Variants of a minibinder against a Hyphomicrobiales lysozyme

The target, a lysozyme from Hyphomicrobiales: MANRMKKGSAVAAAAVALVGGFEGLRQHAYPDPATQGQPWTICYGSTNGVKPGDYKTVAQCKALLSLELQKYAAGIEECVTVPLPDSRFVALTSFAYNVGIKAACGSSAIKLINQGKTAEGCEALLRWDKAAGIRFPGLTRRRQKERQFCLEGI

The starting design, a 93-residue minibinder: IRALLDRIQNTFFRVQLRIASKAPKMSREGREAAAERIIAAIEVARRQLERILSERGAELSPEERAEIESSLRRLRAKLEKARAKGPDIDFND

A model of the two together, with the target as the first chain:
């Protein structure tokens, strides 16, 4: 099966742009704010193998994000049982990156999309606007943008 | 200002998600450490939002100010709840 998120594809570029716009870019490794240490983080939130003093260029950070998004895209392909236009695929991949693939696949959004209730499924993304029980307008704005991509072509 | 608010909120979300994903498997000692980490993350987010109000308040639209103030109320309420519950805190609530 074709990898829709392969390096250099238009779909991968759209996903990097969408996710990168919300995650923010840090080219120098920084310590986790909750621990003041590990895991050290870089770029758009990557922690694997990151050490104090690490630096990456913008191009390297975007490439790293693209590679990480391939995992989430594969998870979406496994749990979504209906055809997805590219924009909807990008939206669901961005959603899974943010909330985790297990949570995304179990969401009302994806269950409704699998039932052919696409508009209702895209609207259900808006329910995912909390962190630690706290509603954040920034999450709402992210869900709204993901919903916009999800609805495209309806 | 909007981009900064989004970054603060998404950073907090990443930290909370990482901690919450481990909660079902934690010992009592692990839950105590996780509660401390969540409190620390909430404090970081609170301080960052308070700094925006104090240092860049003149740059805020009424809508942006209301968003920050509302977020601060919620963060402060969560801190009170987290400190009262300690290891019994619901990381996914």
């Amino acid at each position: 099966m074709a990898n829709r998120m392969k390096k250099g594809s238009a779909v991968a570029a759209a996903a990097v742009a969408l996710v990168g716009g919300f995650e923010g870019l840090r080219q120098h490794a920084y310590p986790d704010p909750a621990t003041q240490g590990q895991p050290w983080t870089i770029c758009y939130g990557s922690t694997n193998g990151v050490k104090p003093g690490d630096y990456k260029t913008v191009a390297q950070c975007k490439a790293l994000l693209s590679l990480e998004l391939q995992k989430y895209a594969a998870g979406i392909e496994e749990c979504v049982t209906v055809p997805l236009p590219d924009s909807r695929f990008v939206a669901l991949t961005s959603f899974a990156y943010n909330v985790g693939i297990k949570a995304a696949c179990g969401s009302s959004a994806i269950k409704l999309i699998n039932q052919g209730k696409t508009a209702e499924g895209c609207e259900a993304l808006l329910r995912w606007d909390k962190a630690a029980g706290i509603r954040f307008p920034g999450l709402t704005r992210r869900r709204q943008k993901e919903r916009q991509f999800c609805l495209e072509g309806i | 200002i909007r981009a900064l608010l989004d970054r603060i909120q998404n950073t907090f979300f990443r930290v909370q998600l990482r901690i919450a994903s481990k909660a079902p498997k934690m010992s009592r000692e692990g839950r105590e450490a996780a509660a401390e980490r969540i409190i620390a993350a909430i404090e970081v987010a609170r301080r960052q939002l308070e700094r925006i109000l104090s240092e860049r308040g003149a740059e805020l639209s009424p809508e942006e100010r209301a968003e920050i103030e509302s977020s601060l109320r919620r963060l402060r309420a969560k801190l009170e709840k987290a400190r009262a519950k300690g290891p019994d805190i619901d990381f996914n609530d």

The site includes a target loop carrying Asp32, Pro33 and Ala34, a largely nonpolar stretch from Ala131 to Leu139, and nearby helical residues such as Glu23, Val99 and Arg141. The binder's helix 1 runs through the site, with helix 2 beside Ala34 and helix 3 along the nonpolar stretch. The structures and binding effects described here are all computed predictions, not measurements.

1. What does Q16A do in helix 1? Result: predicted binding is improved, and this variant becomes the running best. Gln16 rests against the target's Ala131 and Ala132, whereas alanine only grazes Ala132. The binder's Leu75 also gains contact with target Ile134. A small side chain may fit this nonpolar spot better than a long polar one.

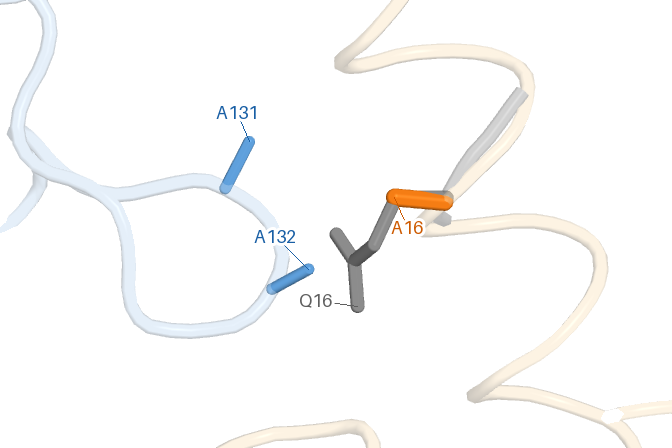
Q16A beside target Ala131 and Ala132, with the old side chain in gray, the new one in orange and target residues in blue. Each close-up shows one of several predicted models, with close polar atoms joined by dashes; a bond that most other predictions lack is treated as absent in the text.

2. How does K78F fare in helix 3? Result: the modelled interaction gets weaker, so Lys78 stays. Both side chains lie against the target's Ala132 and Ile134, but phenylalanine cannot make lysine's hydrogen bond to the Ala132 backbone. The binder's Phe12 also loses touch with both residues, and either loss could contribute.

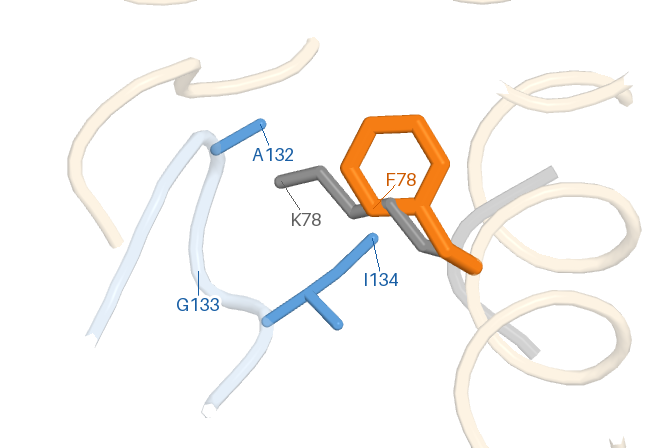
K78F with target Ala132, Gly133 and Ile134.

3. What follows from R7Q in helix 1? Result: predicted binding is essentially unchanged, and the edit is not kept. Glutamine preserves contact with the target's Gly24 and Arg26 while removing a positive charge near Arg26. That repulsion apparently costs little.

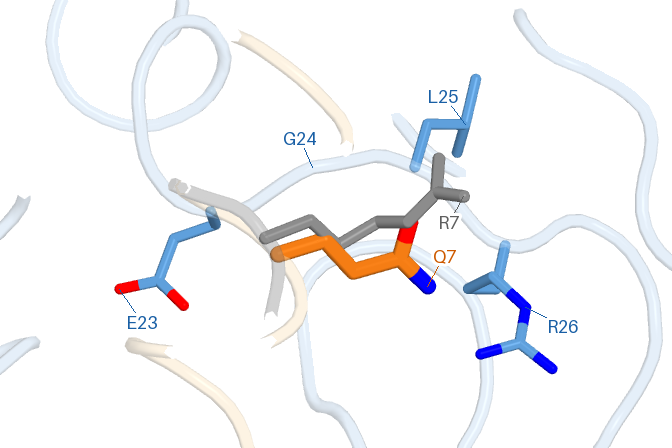
R7Q beside target residues Glu23 to Arg26.

4. What happens with R18V in helix 1? Result: predicted binding is reduced, and Arg18 is retained. Arginine forms a salt bridge with the target's Asp32 and leans on Pro39. Valine is short and uncharged, so losing that bridge is a plausible cause, but the variant's placement is too uncertain to read new contacts.

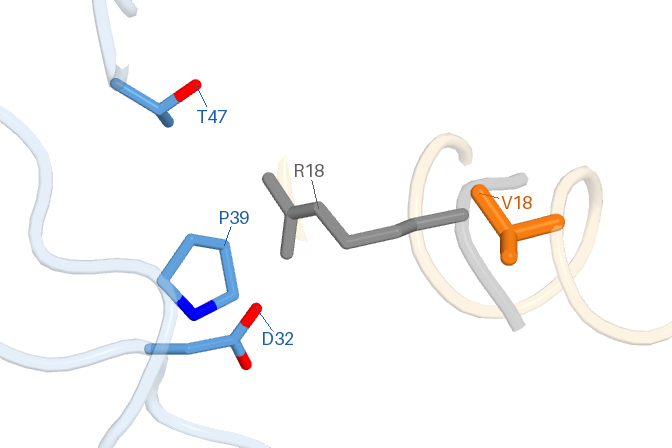
R18V with target Asp32, Pro39 and Thr47.

5. What does S71I do in helix 3? Result: the modelled interaction gets stronger, and the edit joins Q16A in the running best. Serine scarcely reaches the target's Pro137, while isoleucine sits against both Phe136 and Pro137. Covering these nonpolar rings seems to outweigh losses elsewhere, including the binder's Asn10 hydrogen bonds to target Phe22 and Asn98.

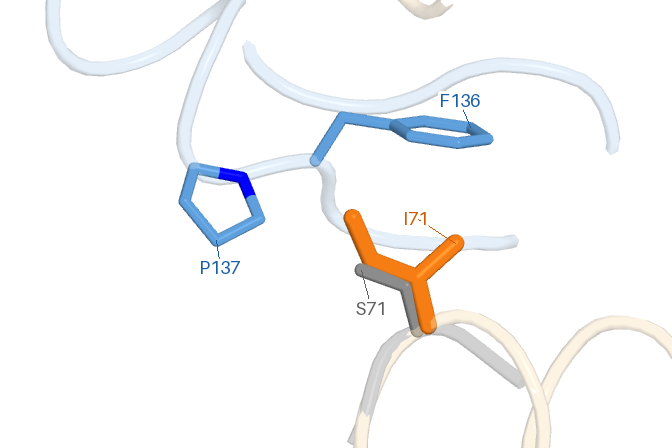
S71I beside target Phe136 and Pro137.

6. How does R14L fare in helix 1? Result: it reduces predicted binding and is dropped. Arg14 hydrogen-bonds to the target's Tyr30, whereas leucine only brushes Glu23 and Gly45. This polar spot probably suits a long hydrogen-bond donor, though contacts also change elsewhere along the helix.

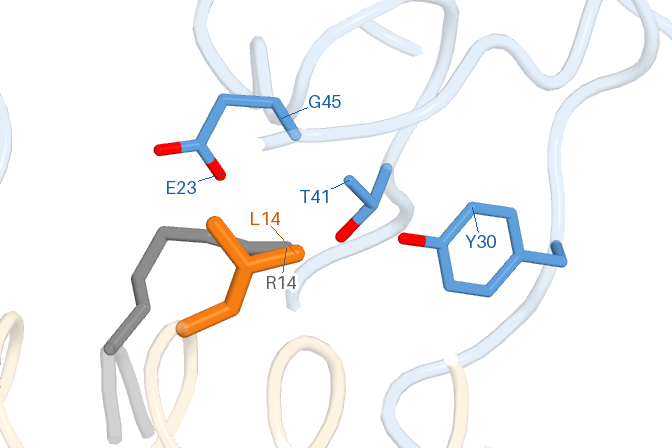
R14L among target Glu23, Tyr30, Thr41 and Gly45.

7. What do Q9F and R14Q do together in helix 1? Result: predicted binding is greatly reduced, and neither edit is kept. In the running best, Gln9 touches the target's Phe136 and hydrogen-bonds to its Gly138 backbone, while Arg14 bonds to target Tyr30. Phenylalanine cannot make the first bond, and glutamine may be too short for the second. The variant has no reliable modelled position, and the blame cannot be divided.

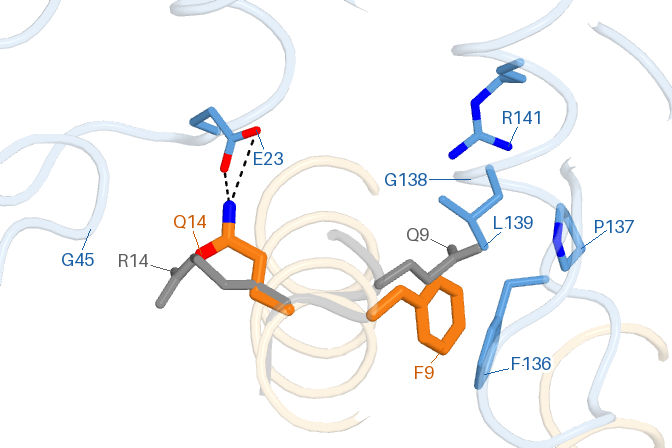
Q9F and R14Q with target residues including Glu23, Phe136 and Gly138.

8. What follows from F13Q in helix 1? Result: the modelled interaction weakens, so Phe13 stays. Its ring nestles among the target's Asn98, Val99, Lys130, Ala131 and Leu139, of which glutamine reaches only the last two. The smaller, polar side chain likely leaves this pocket underfilled.

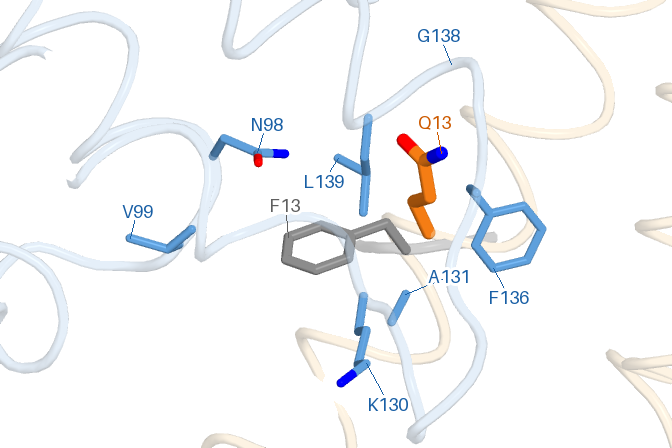
F13Q with target residues including Asn98, Val99, Ala131 and Leu139.

9. What happens with A41G in helix 2? Result: predicted binding is reduced, and the running best stands. Alanine's methyl group rests on the target's Ala34, which glycine hardly meets. The binder also loses Val15's contact with target Pro33 and Arg18's salt bridge to Asp32. The methyl may help seat this target loop, and glycine may loosen the binder's helix.

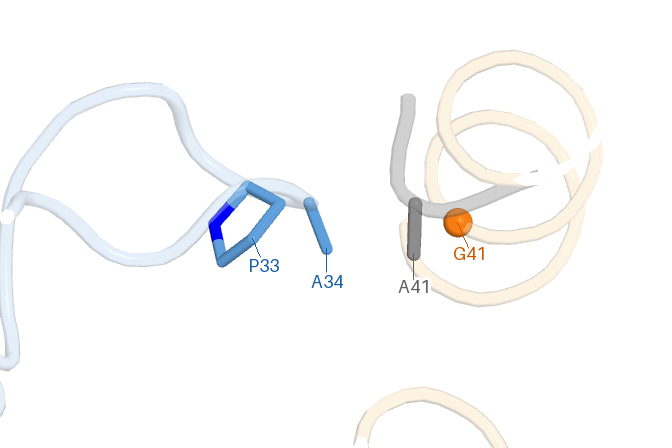
A41G beside target Pro33 and Ala34.

10. What does R2Q do at the start of helix 1? Result: the modelled interaction holds about level, and Arg2 remains. Glutamine still lies against the target's Arg141, without the like charge, while the binder's Arg37 loses contact with target Thr35. As at position 7, removing an apparent repulsion brings no clear benefit.

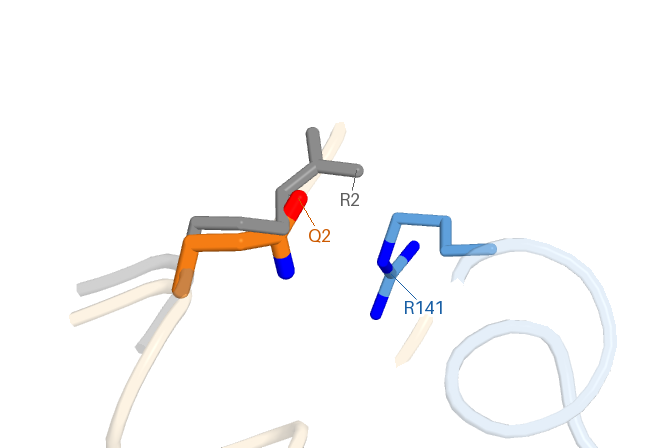
R2Q beside target Arg141.

11. How do R2H and F12R fare in helix 1? Result: the pair reduces predicted binding and is set aside. Histidine keeps little of Arg2's contact with the target's Arg141. Phe12 covers the target's Ala131, Ala132 and Phe136, whereas Arg12 ends up near the like-charged target Arg26, and the binder shifts. Since position 2 tolerates glutamine, F12R is the likelier cause, but it is not tested alone.

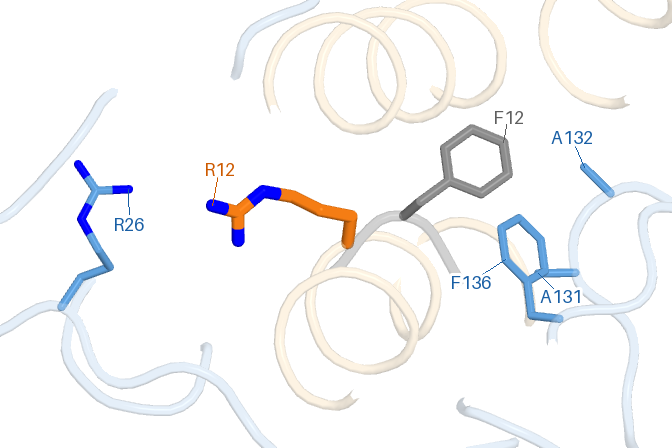
F12R with target Arg26, Ala131, Ala132 and Phe136.

12. What follows from K78Y in helix 3 and D93E at the binder's tail? Result: predicted binding is about unchanged, and neither edit carries forward. Like phenylalanine, Tyr78 keeps contact with the target's Ala132 and Ile134 but lacks lysine's hydrogen bond. Asp93 only skims this loop, while Glu93 makes a backbone-to-backbone hydrogen bond with target Gly133. A gain there may offset a loss at position 78.

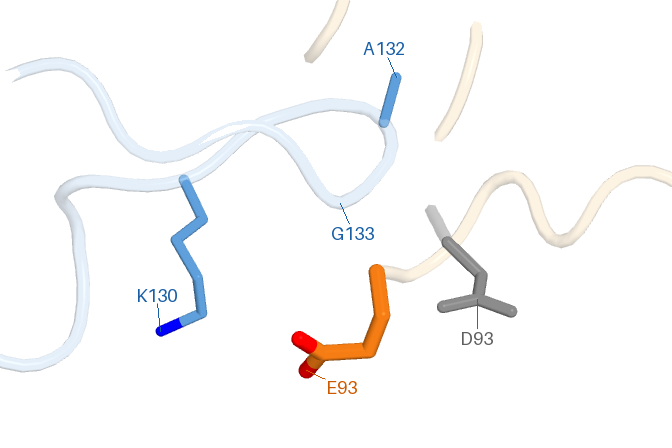
D93E with target Lys130, Ala132 and Gly133.

13. What happens with I38L in helix 2 and L75F in helix 3? Result: the modelled interaction gets much stronger, and both edits enter the running best. Leu75 contacts only the target's Ile134, while Phe75 spans Ile134 and Phe136. Position 38 goes from no steady contact to a faint one with target Ala132, and the binder's Phe13 now reaches target Trp128. Broader nonpolar coverage by Phe75 is a plausible explanation, though neither edit is isolated.

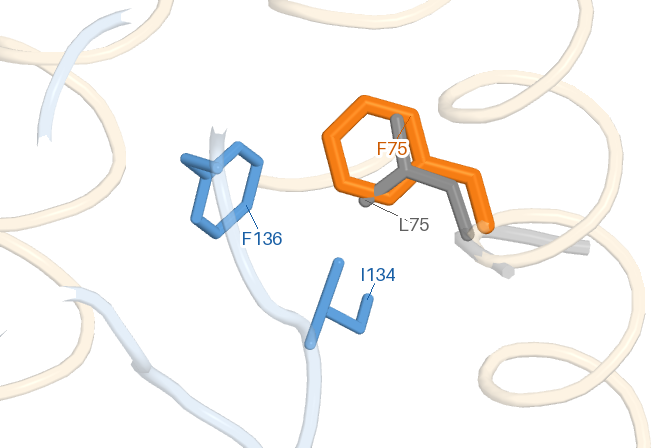
L75F beside target Ile134 and Phe136.

14. What do R2Y in helix 1 and F75T in helix 3 do? Result: predicted binding falls sharply, so both are dropped. Tyr2 only grazes the target's Pro137 and Arg141, where Arg2 lay against Arg141. Thr75 keeps target Ile134 but loses Phe136, and the binder moves on the site. This fits a role for the large ring at position 75, although R2Y may contribute.

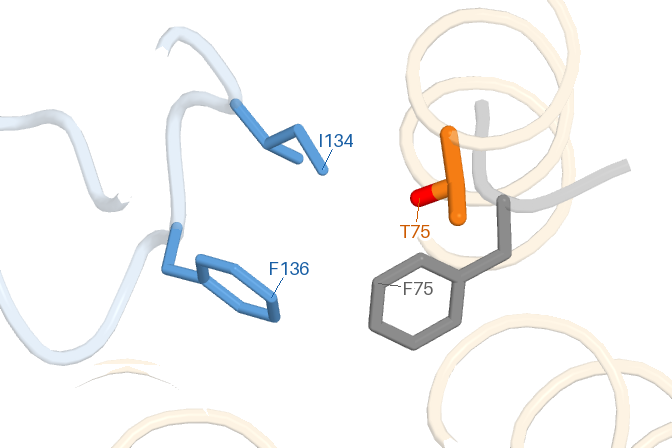
F75T beside target Ile134 and Phe136.

15. How do R18K in helix 1 and R37E in helix 2 fare? Result: the modelled interaction gets weaker, and the running best stands. Arg18 pairs with the target's Asp32 and Arg37 rests on its Ala34, but neither replacement holds a steady contact. Lysine keeps the charge yet may lack arginine's reach, and glutamate may be unwelcome near the Asp32 loop. Their effects cannot be separated.

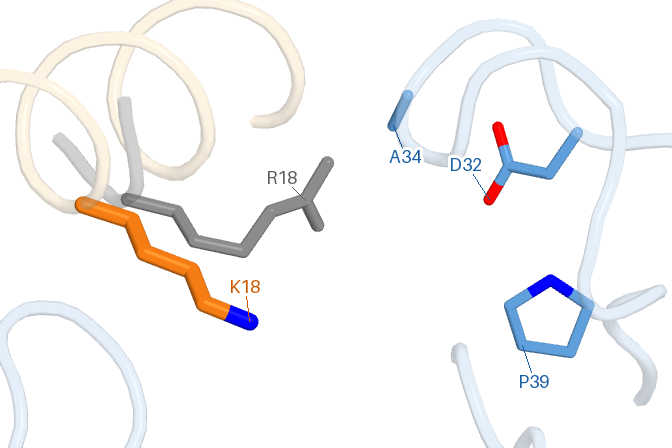
R18K with target Asp32, Ala34 and Pro39.

The best design overall carries Q16A, I38L, S71I and L75F. Its predicted binding is far better than that of the start, and its interface is modelled with confidence.

Its sequence: IRALLDRIQNTFFRVALRIASKAPKMSREGREAAAERLIAAIEVARRQLERILSERGAELSPEERAEIESILRRFRAKLEKARAKGPDIDFND

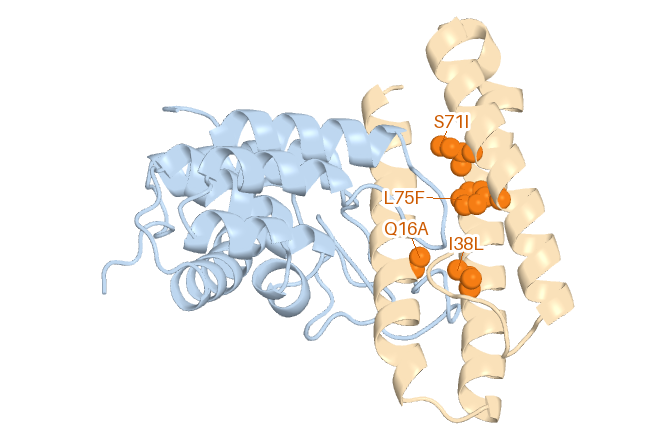
The final complex, with the target in pale blue, the binder in pale orange and the side chains that differ from the start as orange spheres.

What does this target want from a binder? The predictions favor nonpolar coverage of its Ala131 to Leu139 stretch. The binder's Phe13 fills the pocket beside target Val99 and Leu139, while its Phe12, Ile71 and Phe75 surround target Phe136, with Phe75 favored in the company of Leu38. Alanine suits binder positions 16 and 41, both near target alanines.

Around that core, the predictions favor keeping the binder's polar links: Gln9 and Lys78 to the target's backbone, Arg14 to its Glu23 or Tyr30, and Arg18 to its Asp32. They argue against polar or charged replacements for the interface phenylalanines, shorter side chains at 14 and 18, and glycine at 41. Swapping the binder's Arg2 or Arg7 for glutamine to ease charge repulsion makes little predicted difference.